The target was riboflavin kinase from the Microgenomates group, possibly a single domain of it: MKIMNNEWFTSVVRYGSKDGTKHLYPTVNLDPLVLPKNLKRGVYASWVRVNGITYPGAAYFGPRIIKEESFDVLEIYILDFSAKIYGEKIDFKLEQFIRGVMDFTDFSKLKEQITADVLNIQRVLHVQIKD

The starting antibody Fv, numbered sequentially along each chain: VH: EVQLQESGPSLVKPSQTLSLTCSVTGDSITSDSWSWIRKFPGNKLEYMGYILSSGSTYYHPSLKSRISITRDTSKNQYYLQLNSVTTEDTATYYCARLIYDYWGQGTSVTVSS VL: DIVLTQSPATLSVTPGDSVSLSCRASQSVSDNLHWYQQKSHESPRLLIKYASTLASGIPSRFSGSGSGTDFTLSINSVETEDFGMYFCQQNLYGTLTFGGGTKLEIK

In silico complex, binder last:
């Protein structure tokens, strides 16, 4: 489903507290209110631009998976990227919906699913990550 | 308006360290990201690396063992160090804002005995 | 490593001609392809960003097209000030790369 993914959004990377679930994949936290209110929740293959360089990304829009929170978050794992960019303005584009929100019984299952998502996103975006 | 200017030696001996300075005016080096690019004889351009507004760096894999990019925010300058140069490092060196809309004038560096 | 191959290596034209320069990427870069002009003794100048967006201050006779692996820079009615080198460049994560260049010269 690619019909909704032609718009770039701009957001500022939030300063965040250490989060146990982020140890799986380092993510940047963004303001979900930049997205349309009725956008389907789930995982998206995305492009992220940091200071003029474009990176593939795995974007999650929806409630925090392991925590019992009722509000949406927007988190992006930027592939092949490890710099600290808190407070930086970035652009991102949601290229393709990958899957909806899933409930997980434990951390191991969540890790397996996120790993599969990242591999699928690389195939959808036609990218190959070194290492 | 943003302006960049390279400065440093025009001649470096093999095995020495090449050190260049980029002076930036019209913008704060902490509000943008900055790069080094070089042009070899024969008009081939090579991206060398960059420093992000956060201070994090990325280097071209072929250079990562020899290159360092640093900055001095109080002088609004950023720097290139390239260790253990050979004659193959002879090139014109440019500093540029990472989105490549502003470039310095370039500085010619020859590596020769 | 994304290789950008530009063709032709040299293009000889008369002012007033219209030309197209090619850039081919070894793998898809989506629209992350940019074009630069470099005249003798000058720094590179950004012409086109993101395949088709004209950079600020660039004359409308320049245009870009393409996506994925095949990209074209077009110059409609070449002027004498347009002679020089033209480079494509991709900015899809990791290692940024430039094409080998096309020299546009007067016939």
């Amino acid at each position: 489903m690619k019909i909704m993914n032609n718009e770039w959004f701009t957001s500022v990377v939030r300063y965040g507290s250490k989060d146990g679930t982020k140890h799986l994949y380092p993510t940047v936290n963004l303001d979900p209110l930049v997205l349309p209110k009725n956008l389907k929740r789930g995982v998206y293959a995305s492009w992220v631009r940091v200071n003029g360089i474009t990176y593939p990304g795995a974007a999650y829009f929806g409630p925090r998976i392991i925590k019992e929170e009722s509000f949406d978050v927007l988190e992006i794992y930027i592939l092949d990227f490890s710099a600290k960019i808190y407070g930086e303005k970035i652009d991102f584009k949601l290229e393709q919906f990958i899957r909806g929100v899933m409930d997980f019984t434990d951390f191991s299952k969540l890790k397996e699913q996120i790993t599969a998502d990242v591999l699928n996103i690389q195939r959808v975006l036609h990218v190959q990550i070194k290492d | 308006e943003v302006q960049l200017q390279e400065s440093g030696p025009s001649l470096v001996k093999p095995s020495q360290t090449l050190s260049l300075t980029c002076s930036v005016t019209g913008d704060s080096i902490t509000s943008d990201s900055w790069s080094w690019i070089r042009k070899f004889p024969g008009n081939k351009l090579e991206y060398m690396g960059y420093i992000l507004s956060s201070g994090s760096t990325y280097y071209h894999p072929s250079l990562k063992s020899r290159i360092s990019i640093t900055r001095d925010t109080s002088k609004n300058q950023y720097y290139l160090q390239l260790n253990s140069v050979t004659t193959e490092d002879t090139a014109t060196y440019y500093c540029a804002r990472l989105i490549y809309d502003y470039w310095g004038q370039g500085t010619s560096v020859t590596v020769s005995s | 490593d994304i290789v950008l191959t530009q063709s032709p290596a040299t293009l000889s034209v008369t002012p007033g001609d219209s030309v197209s320069l090619s850039c081919r990427a070894s793998q898809s870069v989506s629209d992350n392809l940019h074009w630069y002009q470099q005249k003798s003794h000058e720094s590179p100048r950004l012409l086109i960003k993101y395949a088709s967006t004209l950079a600020s201050g660039i004359p409308s006779r320049f245009s870009g097209s393409g996506s994925g692996t095949d990209f074209t820079l077009s110059i409609n009615s070449v002027e004498t000030e347009d002679f020089g080198m033209y480079f494509c460049q991709q900015n899809l994560y990791g290692t940024l790369t430039f094409g080998g260049g096309t020299k546009l010269e007067i016939k």

All structures and changes in binding described here were predicted by computation, and none was measured.

The first mutant, light Y50E with light N91Q, ranked far worse than the starting design, which remained the baseline. Light Tyr50 had rested against target Arg49, while light Asn91 had hydrogen-bonded to the target backbone at Gly52 and Thr54. A glutamate might have seemed a natural partner for the arginine, but the mutant could not be placed reliably on the target, and neither edit could be blamed separately.

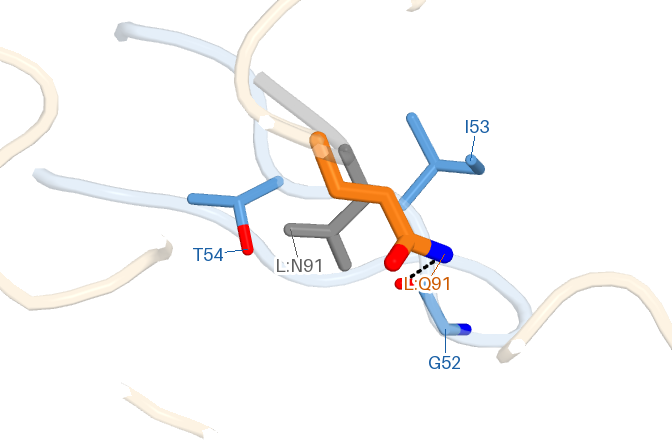
Light N91Q beside target Gly52, Ile53 and Thr54, with the old side chain gray, the new one orange and the target's residues blue. Here and below, any dashes link polar atoms that lie close in one sampled model; the description keeps to bonds found in a majority of the models.

Heavy Y50W with heavy I99F was expected to reduce affinity sharply. Heavy Tyr50 had packed against target Ile53 and hydrogen-bonded to target Tyr55, whereas heavy Ile99 had only grazed target Asn51 and Gly52. Tryptophan's larger ring and missing hydroxyl offered a plausible cause, though the new contacts were uncertain and the edits were not separated.

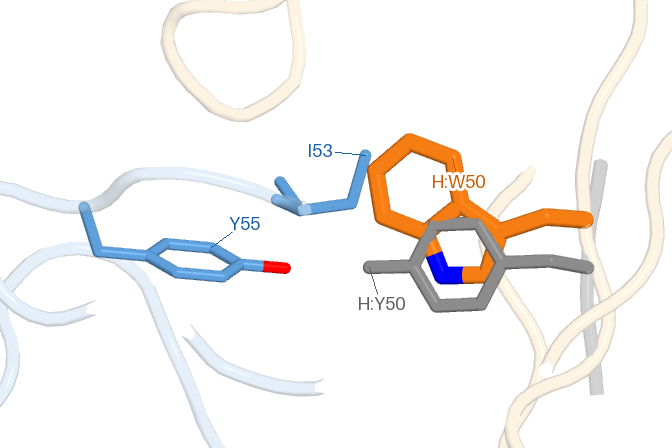
Heavy Y50W with target Ile53 and Tyr55.

Combining heavy S33M with light L96V gave a far worse ranking. Heavy Ser33 had hydrogen-bonded to target Asn51, and light Leu96 had leaned on target Ile53. No dependable structure emerged, but either losing the serine's hydroxyl or shortening the leucine could have been costly.

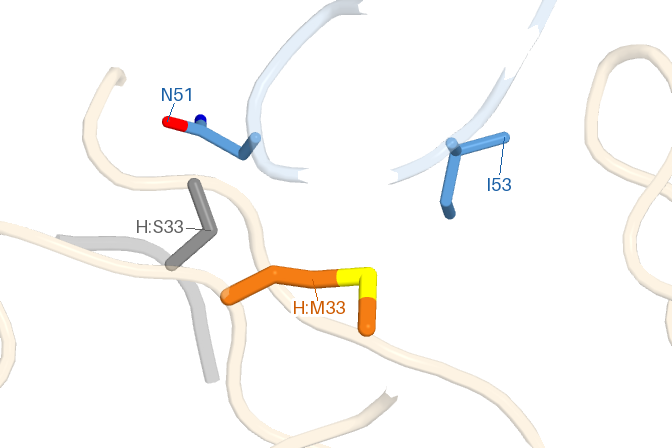
Heavy S33M near target Asn51 and Ile53.

Light L96I alone ranked worse than the baseline. Isoleucine branches closer to the backbone than leucine, so its shape may have fitted poorly beside target Ile53, although its placement was unresolved. Keeping the same size and hydrophobicity was evidently not enough.

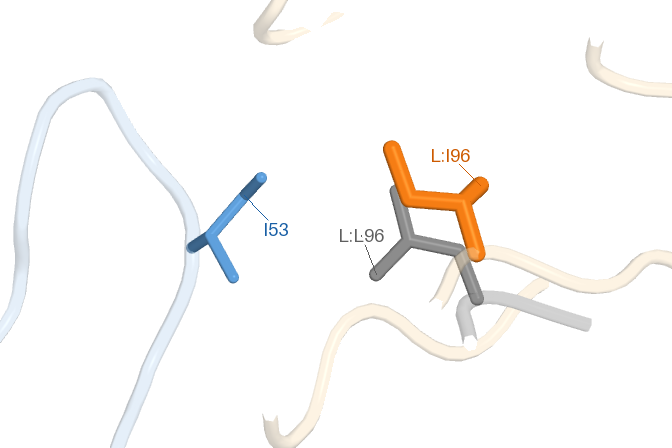
Light L96I next to target Ile53.

For heavy S56R with heavy I99M, the prediction was a large reduction in affinity. Both original residues had sat at the fringe of the interface, the serine by target Ala83 and Lys84 and the isoleucine by target Asn51 and Gly52. These faint contacts did not explain the result, and the mutant gave no trustworthy model.

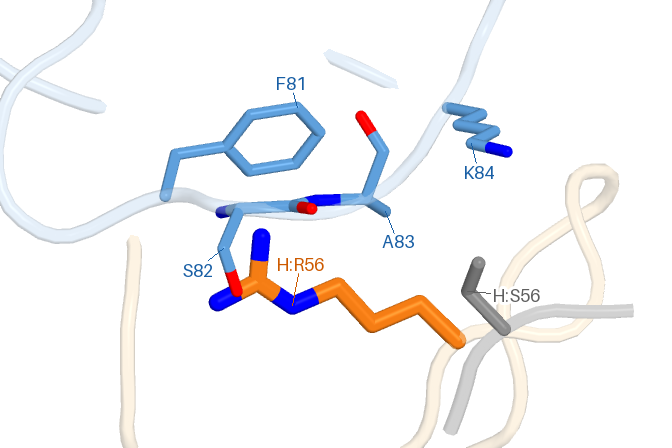
Heavy S56R, laid onto the baseline's pose, with target Phe81, Ser82, Ala83 and Lys84.

Light Y93E ranked far worse. Light Tyr93, in CDR-L3, had formed a backbone-to-backbone hydrogen bond with target Thr54 and another hydrogen bond to the backbone of target Gln128. It had also lain against target Tyr55, Pro56, Asp80, Val127 and Ile129. The glutamate's position was uncertain, but a negative charge probably suited neither this largely hydrophobic patch nor the aspartate within it.

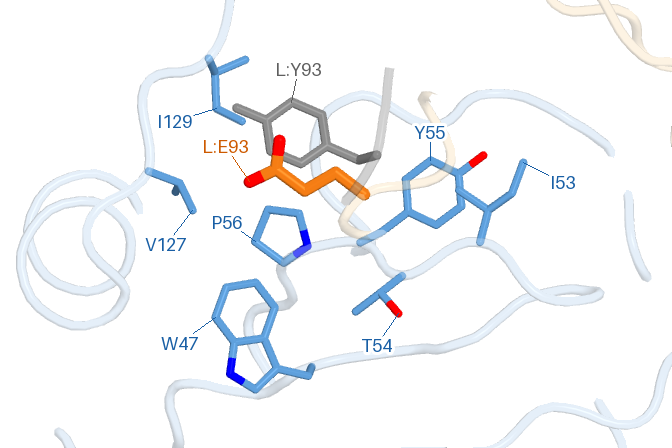
Light Y93E, laid onto the baseline's pose, with target residues including Tyr55, Pro56, Val127 and Ile129.

With light L92H, affinity was expected to fall steeply. Light Leu92 had packed against target Trp47 and Thr54. The more polar, rigid histidine may have matched that surface less well than leucine, though its own contacts could not be established.

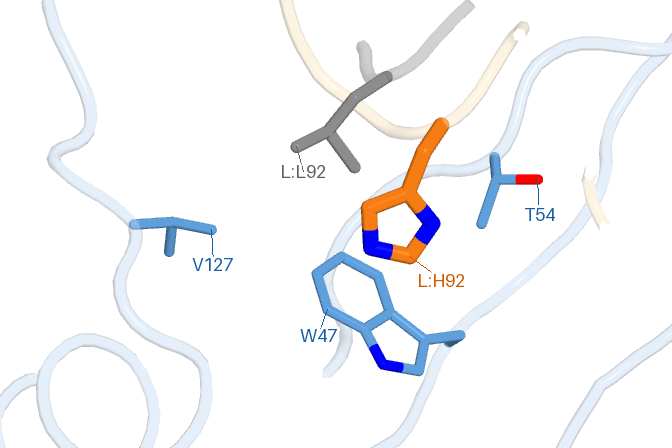
Light L92H among target Trp47, Thr54 and Val127.

The mutant carrying heavy S54G and light Y93N ranked far below the baseline. Heavy Ser54 had hydrogen-bonded to target Glu88 through its backbone, which glycine could in principle still do. Asparagine at light 93 offered a polar amide where the tyrosine ring had covered target Pro56, Val127 and Ile129. That mismatch or a looser heavy loop might have been responsible, but no reliable complex was available to distinguish them.

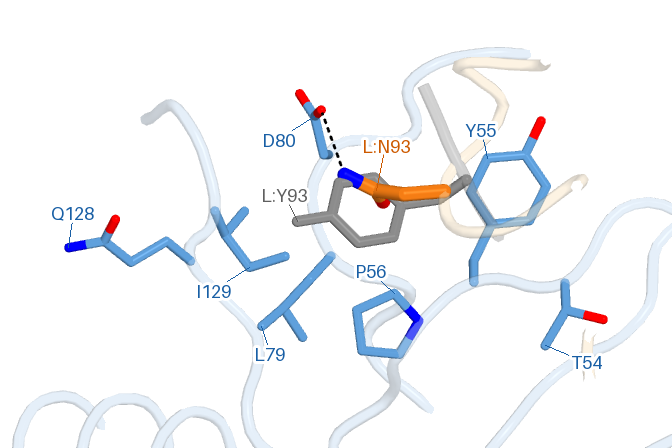
Light Y93N with target residues including Tyr55, Pro56, Asp80 and Ile129.

Light S28T together with light Y93E was predicted to reduce affinity greatly. Light Ser28 had merely brushed target His126, and the new arrangement was unclear. Since Y93E had already done similar harm alone, the glutamate was the likely cause, and the threonine did not rescue it.

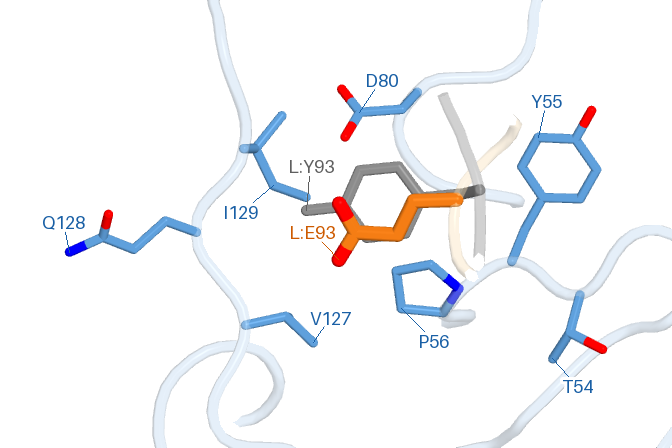
Light Y93E with target residues including Pro56, Asp80, Val127 and Gln128.

Light G94F came out far worse in the ranking. Light Gly94 had made only glancing contact with target Tyr55 and Asp80, so there was little direct interaction to lose. The phenylalanine could not be located with confidence; perhaps its rigid, nonpolar ring was hard to accommodate beside the aspartate.

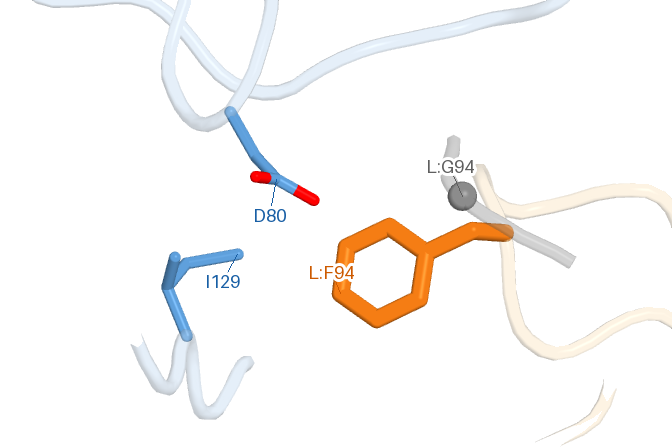
Light G94F near target Asp80 and Ile129.

Pairing light S30F with light Y50D was expected to weaken binding considerably. Light Ser30 had sat against target Trp47, and light Tyr50 against target Arg49. Aromatic stacking and a salt bridge were conceivable replacements, but no credible model supported either. Both mutants with an acid at light 50 had now fared badly, although each carried a second edit.

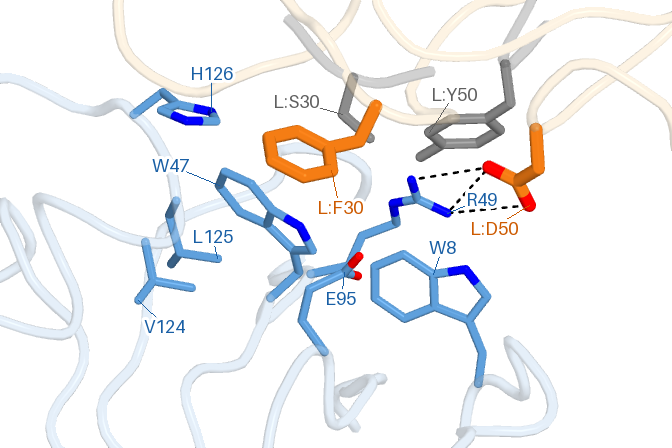
Light S30F and Y50D with target residues including Trp47, Arg49 and His126.

Light N91W ranked much worse. The asparagine had lain close to the target backbone, bonding to Gly52 and Thr54, and there was probably too little room there for an indole. The mutant's geometry was too uncertain to confirm this.

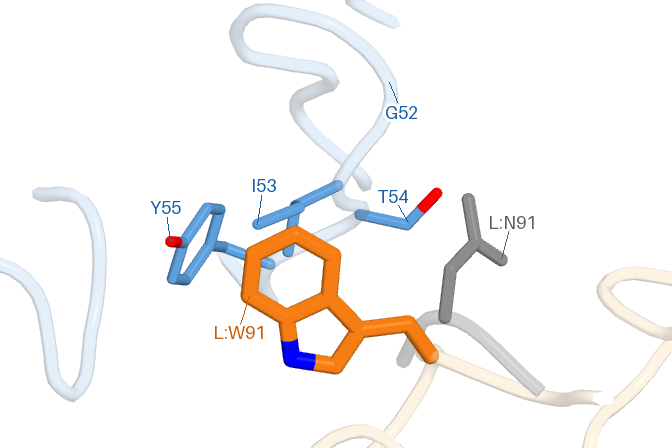
Light N91W, laid onto the baseline's pose, with target Gly52, Ile53, Thr54 and Tyr55.

Light Y93G with light L96Q ranked better, and both edits entered the baseline. Light Gly93 kept the backbone hydrogen bond to target Thr54 but gave up the tyrosine's other contacts, and light Gln96 only skimmed target Ile53, where leucine had packed. Meanwhile, heavy Tyr58 gained a hydrogen bond to the backbone of target Ser82, and the backbone of light Gly94 now bonded to target Asp80. The lost packing did not explain an improvement, so a small resettling of the interface may have compensated. Neither edit could be credited alone.

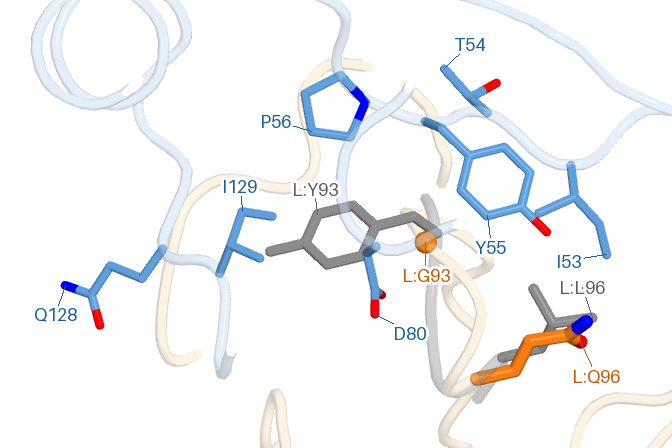
Light Y93G and L96Q with target residues including Ile53, Thr54, Pro56 and Asp80.

On this baseline, light N91L with light G94L was expected to reduce affinity heavily. Leucine could not reproduce a side-chain hydrogen bond from light Asn91 to target Gly52, and at light 94 it might have disturbed the backbone bond to target Asp80. Without a dependable structure, the cause remained open.

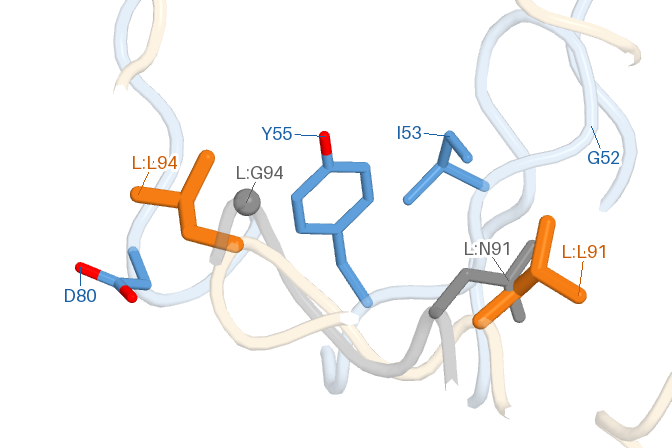
Light N91L and G94L with target Gly52, Ile53, Tyr55 and Asp80.

Light G94F, repeated in the new background, ranked far worse. This time the glycine had a backbone hydrogen bond to target Asp80 at stake, and whether it survived could not be determined. The same result in both backgrounds suggested that phenylalanine itself was a poor match for the site.

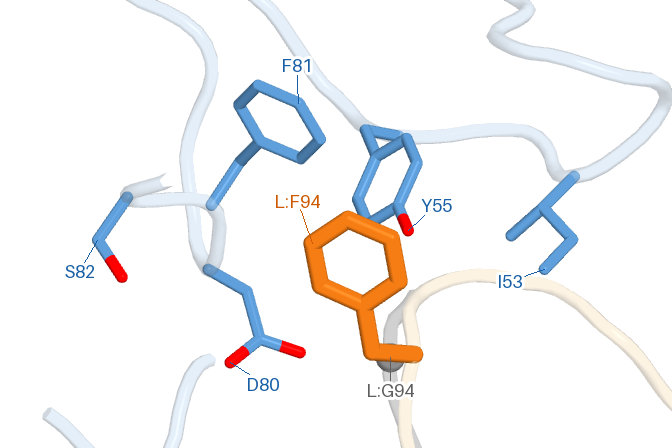
Light G94F, laid onto the baseline's pose, with target Ile53, Tyr55, Asp80, Phe81 and Ser82.

Light G94R was expected to enhance affinity and was carried forward. Light Arg94 retained the backbone hydrogen bond to target Asp80, packed against that residue and formed a salt bridge with it. The position could therefore hold a large side chain. Arginine's flexibility and complementary charge probably set it apart from phenylalanine and leucine.

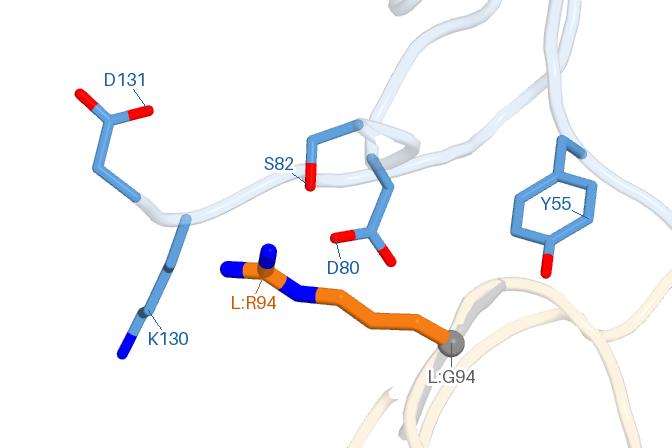
Light G94R with target Tyr55, Asp80, Ser82, Lys130 and Asp131.

Light N91L with light G93L ranked better than the Arg94 baseline, and both edits were kept. Light Leu91 exchanged the hydrogen bond to target Gly52 for packing against target Ile53. Light Leu93 covered target Pro56, Asp80, Val127 and Ile129, much of the patch once occupied by tyrosine, and both leucines preserved their backbone bonds to target Thr54. Elsewhere, light Gln27 gained a hydrogen bond to the backbone of target Gln128, light Tyr50 settled against target Gly52 and light Gln96 against target Ile53, while light Ser30 lost its packing with target Trp47.

Added hydrophobic contact was a plausible reason for the gain, though each leucine's share was unknown. The result also cast suspicion on G94L in the earlier N91L mutant, with the caveat that the backgrounds differed.

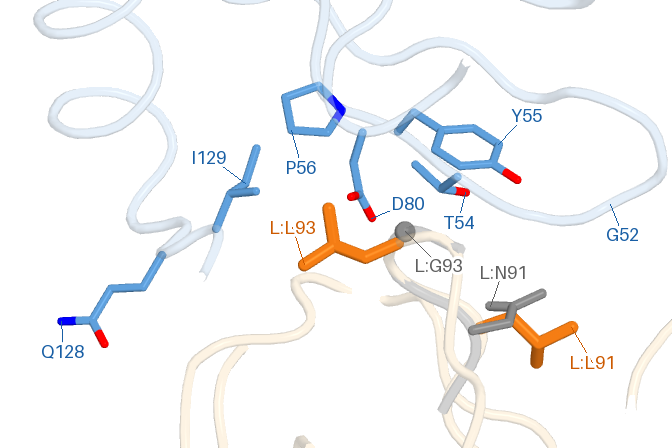
Light G93L and N91L with target residues including Gly52, Thr54, Pro56, Asp80 and Ile129.

That mutant was the best design overall, ranking far better than the start, with a confidently modelled interface. Its heavy chain was unchanged, and its net edits were light N91L, Y93L, G94R and L96Q, all in CDR-L3.

The final sequence: VH: EVQLQESGPSLVKPSQTLSLTCSVTGDSITSDSWSWIRKFPGNKLEYMGYILSSGSTYYHPSLKSRISITRDTSKNQYYLQLNSVTTEDTATYYCARLIYDYWGQGTSVTVSS VL: DIVLTQSPATLSVTPGDSVSLSCRASQSVSDNLHWYQQKSHESPRLLIKYASTLASGIPSRFSGSGSGTDFTLSINSVETEDFGMYFCQQLLLRTQTFGGGTKLEIK

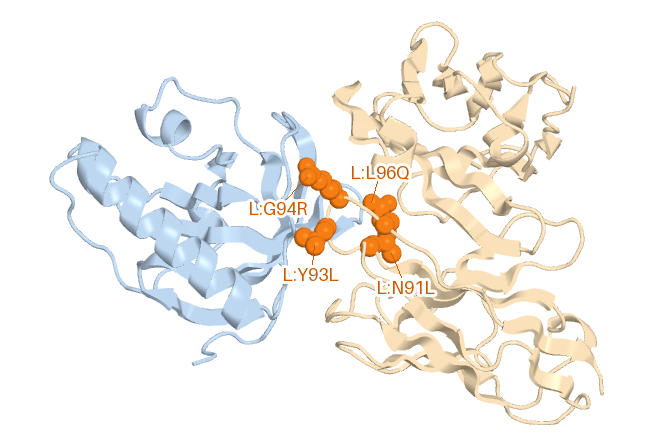
The whole final complex, with the target pale blue, the binder pale orange and the side chains that differ from the start as orange spheres.

The predictions favored a binder whose CDR-L3 ran along the target strand around Thr54, held by backbone hydrogen bonds from light 91 and 93. Leucines suited this stretch: light 91 against target Ile53, light 92 against target Trp47, and light 93 over target Pro56, Val127 and Ile129. The only gain traced to a single edit came from arginine at light 94, opposite target Asp80. Glutamine was accepted at light 96, though it was never introduced alone.

Around that loop, the favored design kept light Asp31, Asn32 and Tyr50 at target Arg49, and heavy Tyr50 and Leu98 on target Ile53. Small hydrogen-bonding side chains completed the site, with heavy Ser33 at target Asn51 and heavy Ser53 at target Glu88. The predictions argued most directly against tryptophan at light 91, histidine at light 92, glutamate at light 93, phenylalanine at light 94 and isoleucine at light 96. Acids at light 50 and bulkier residues at heavy 33, 50, 56 and 99 also appeared best avoided, though that evidence came only from paired edits.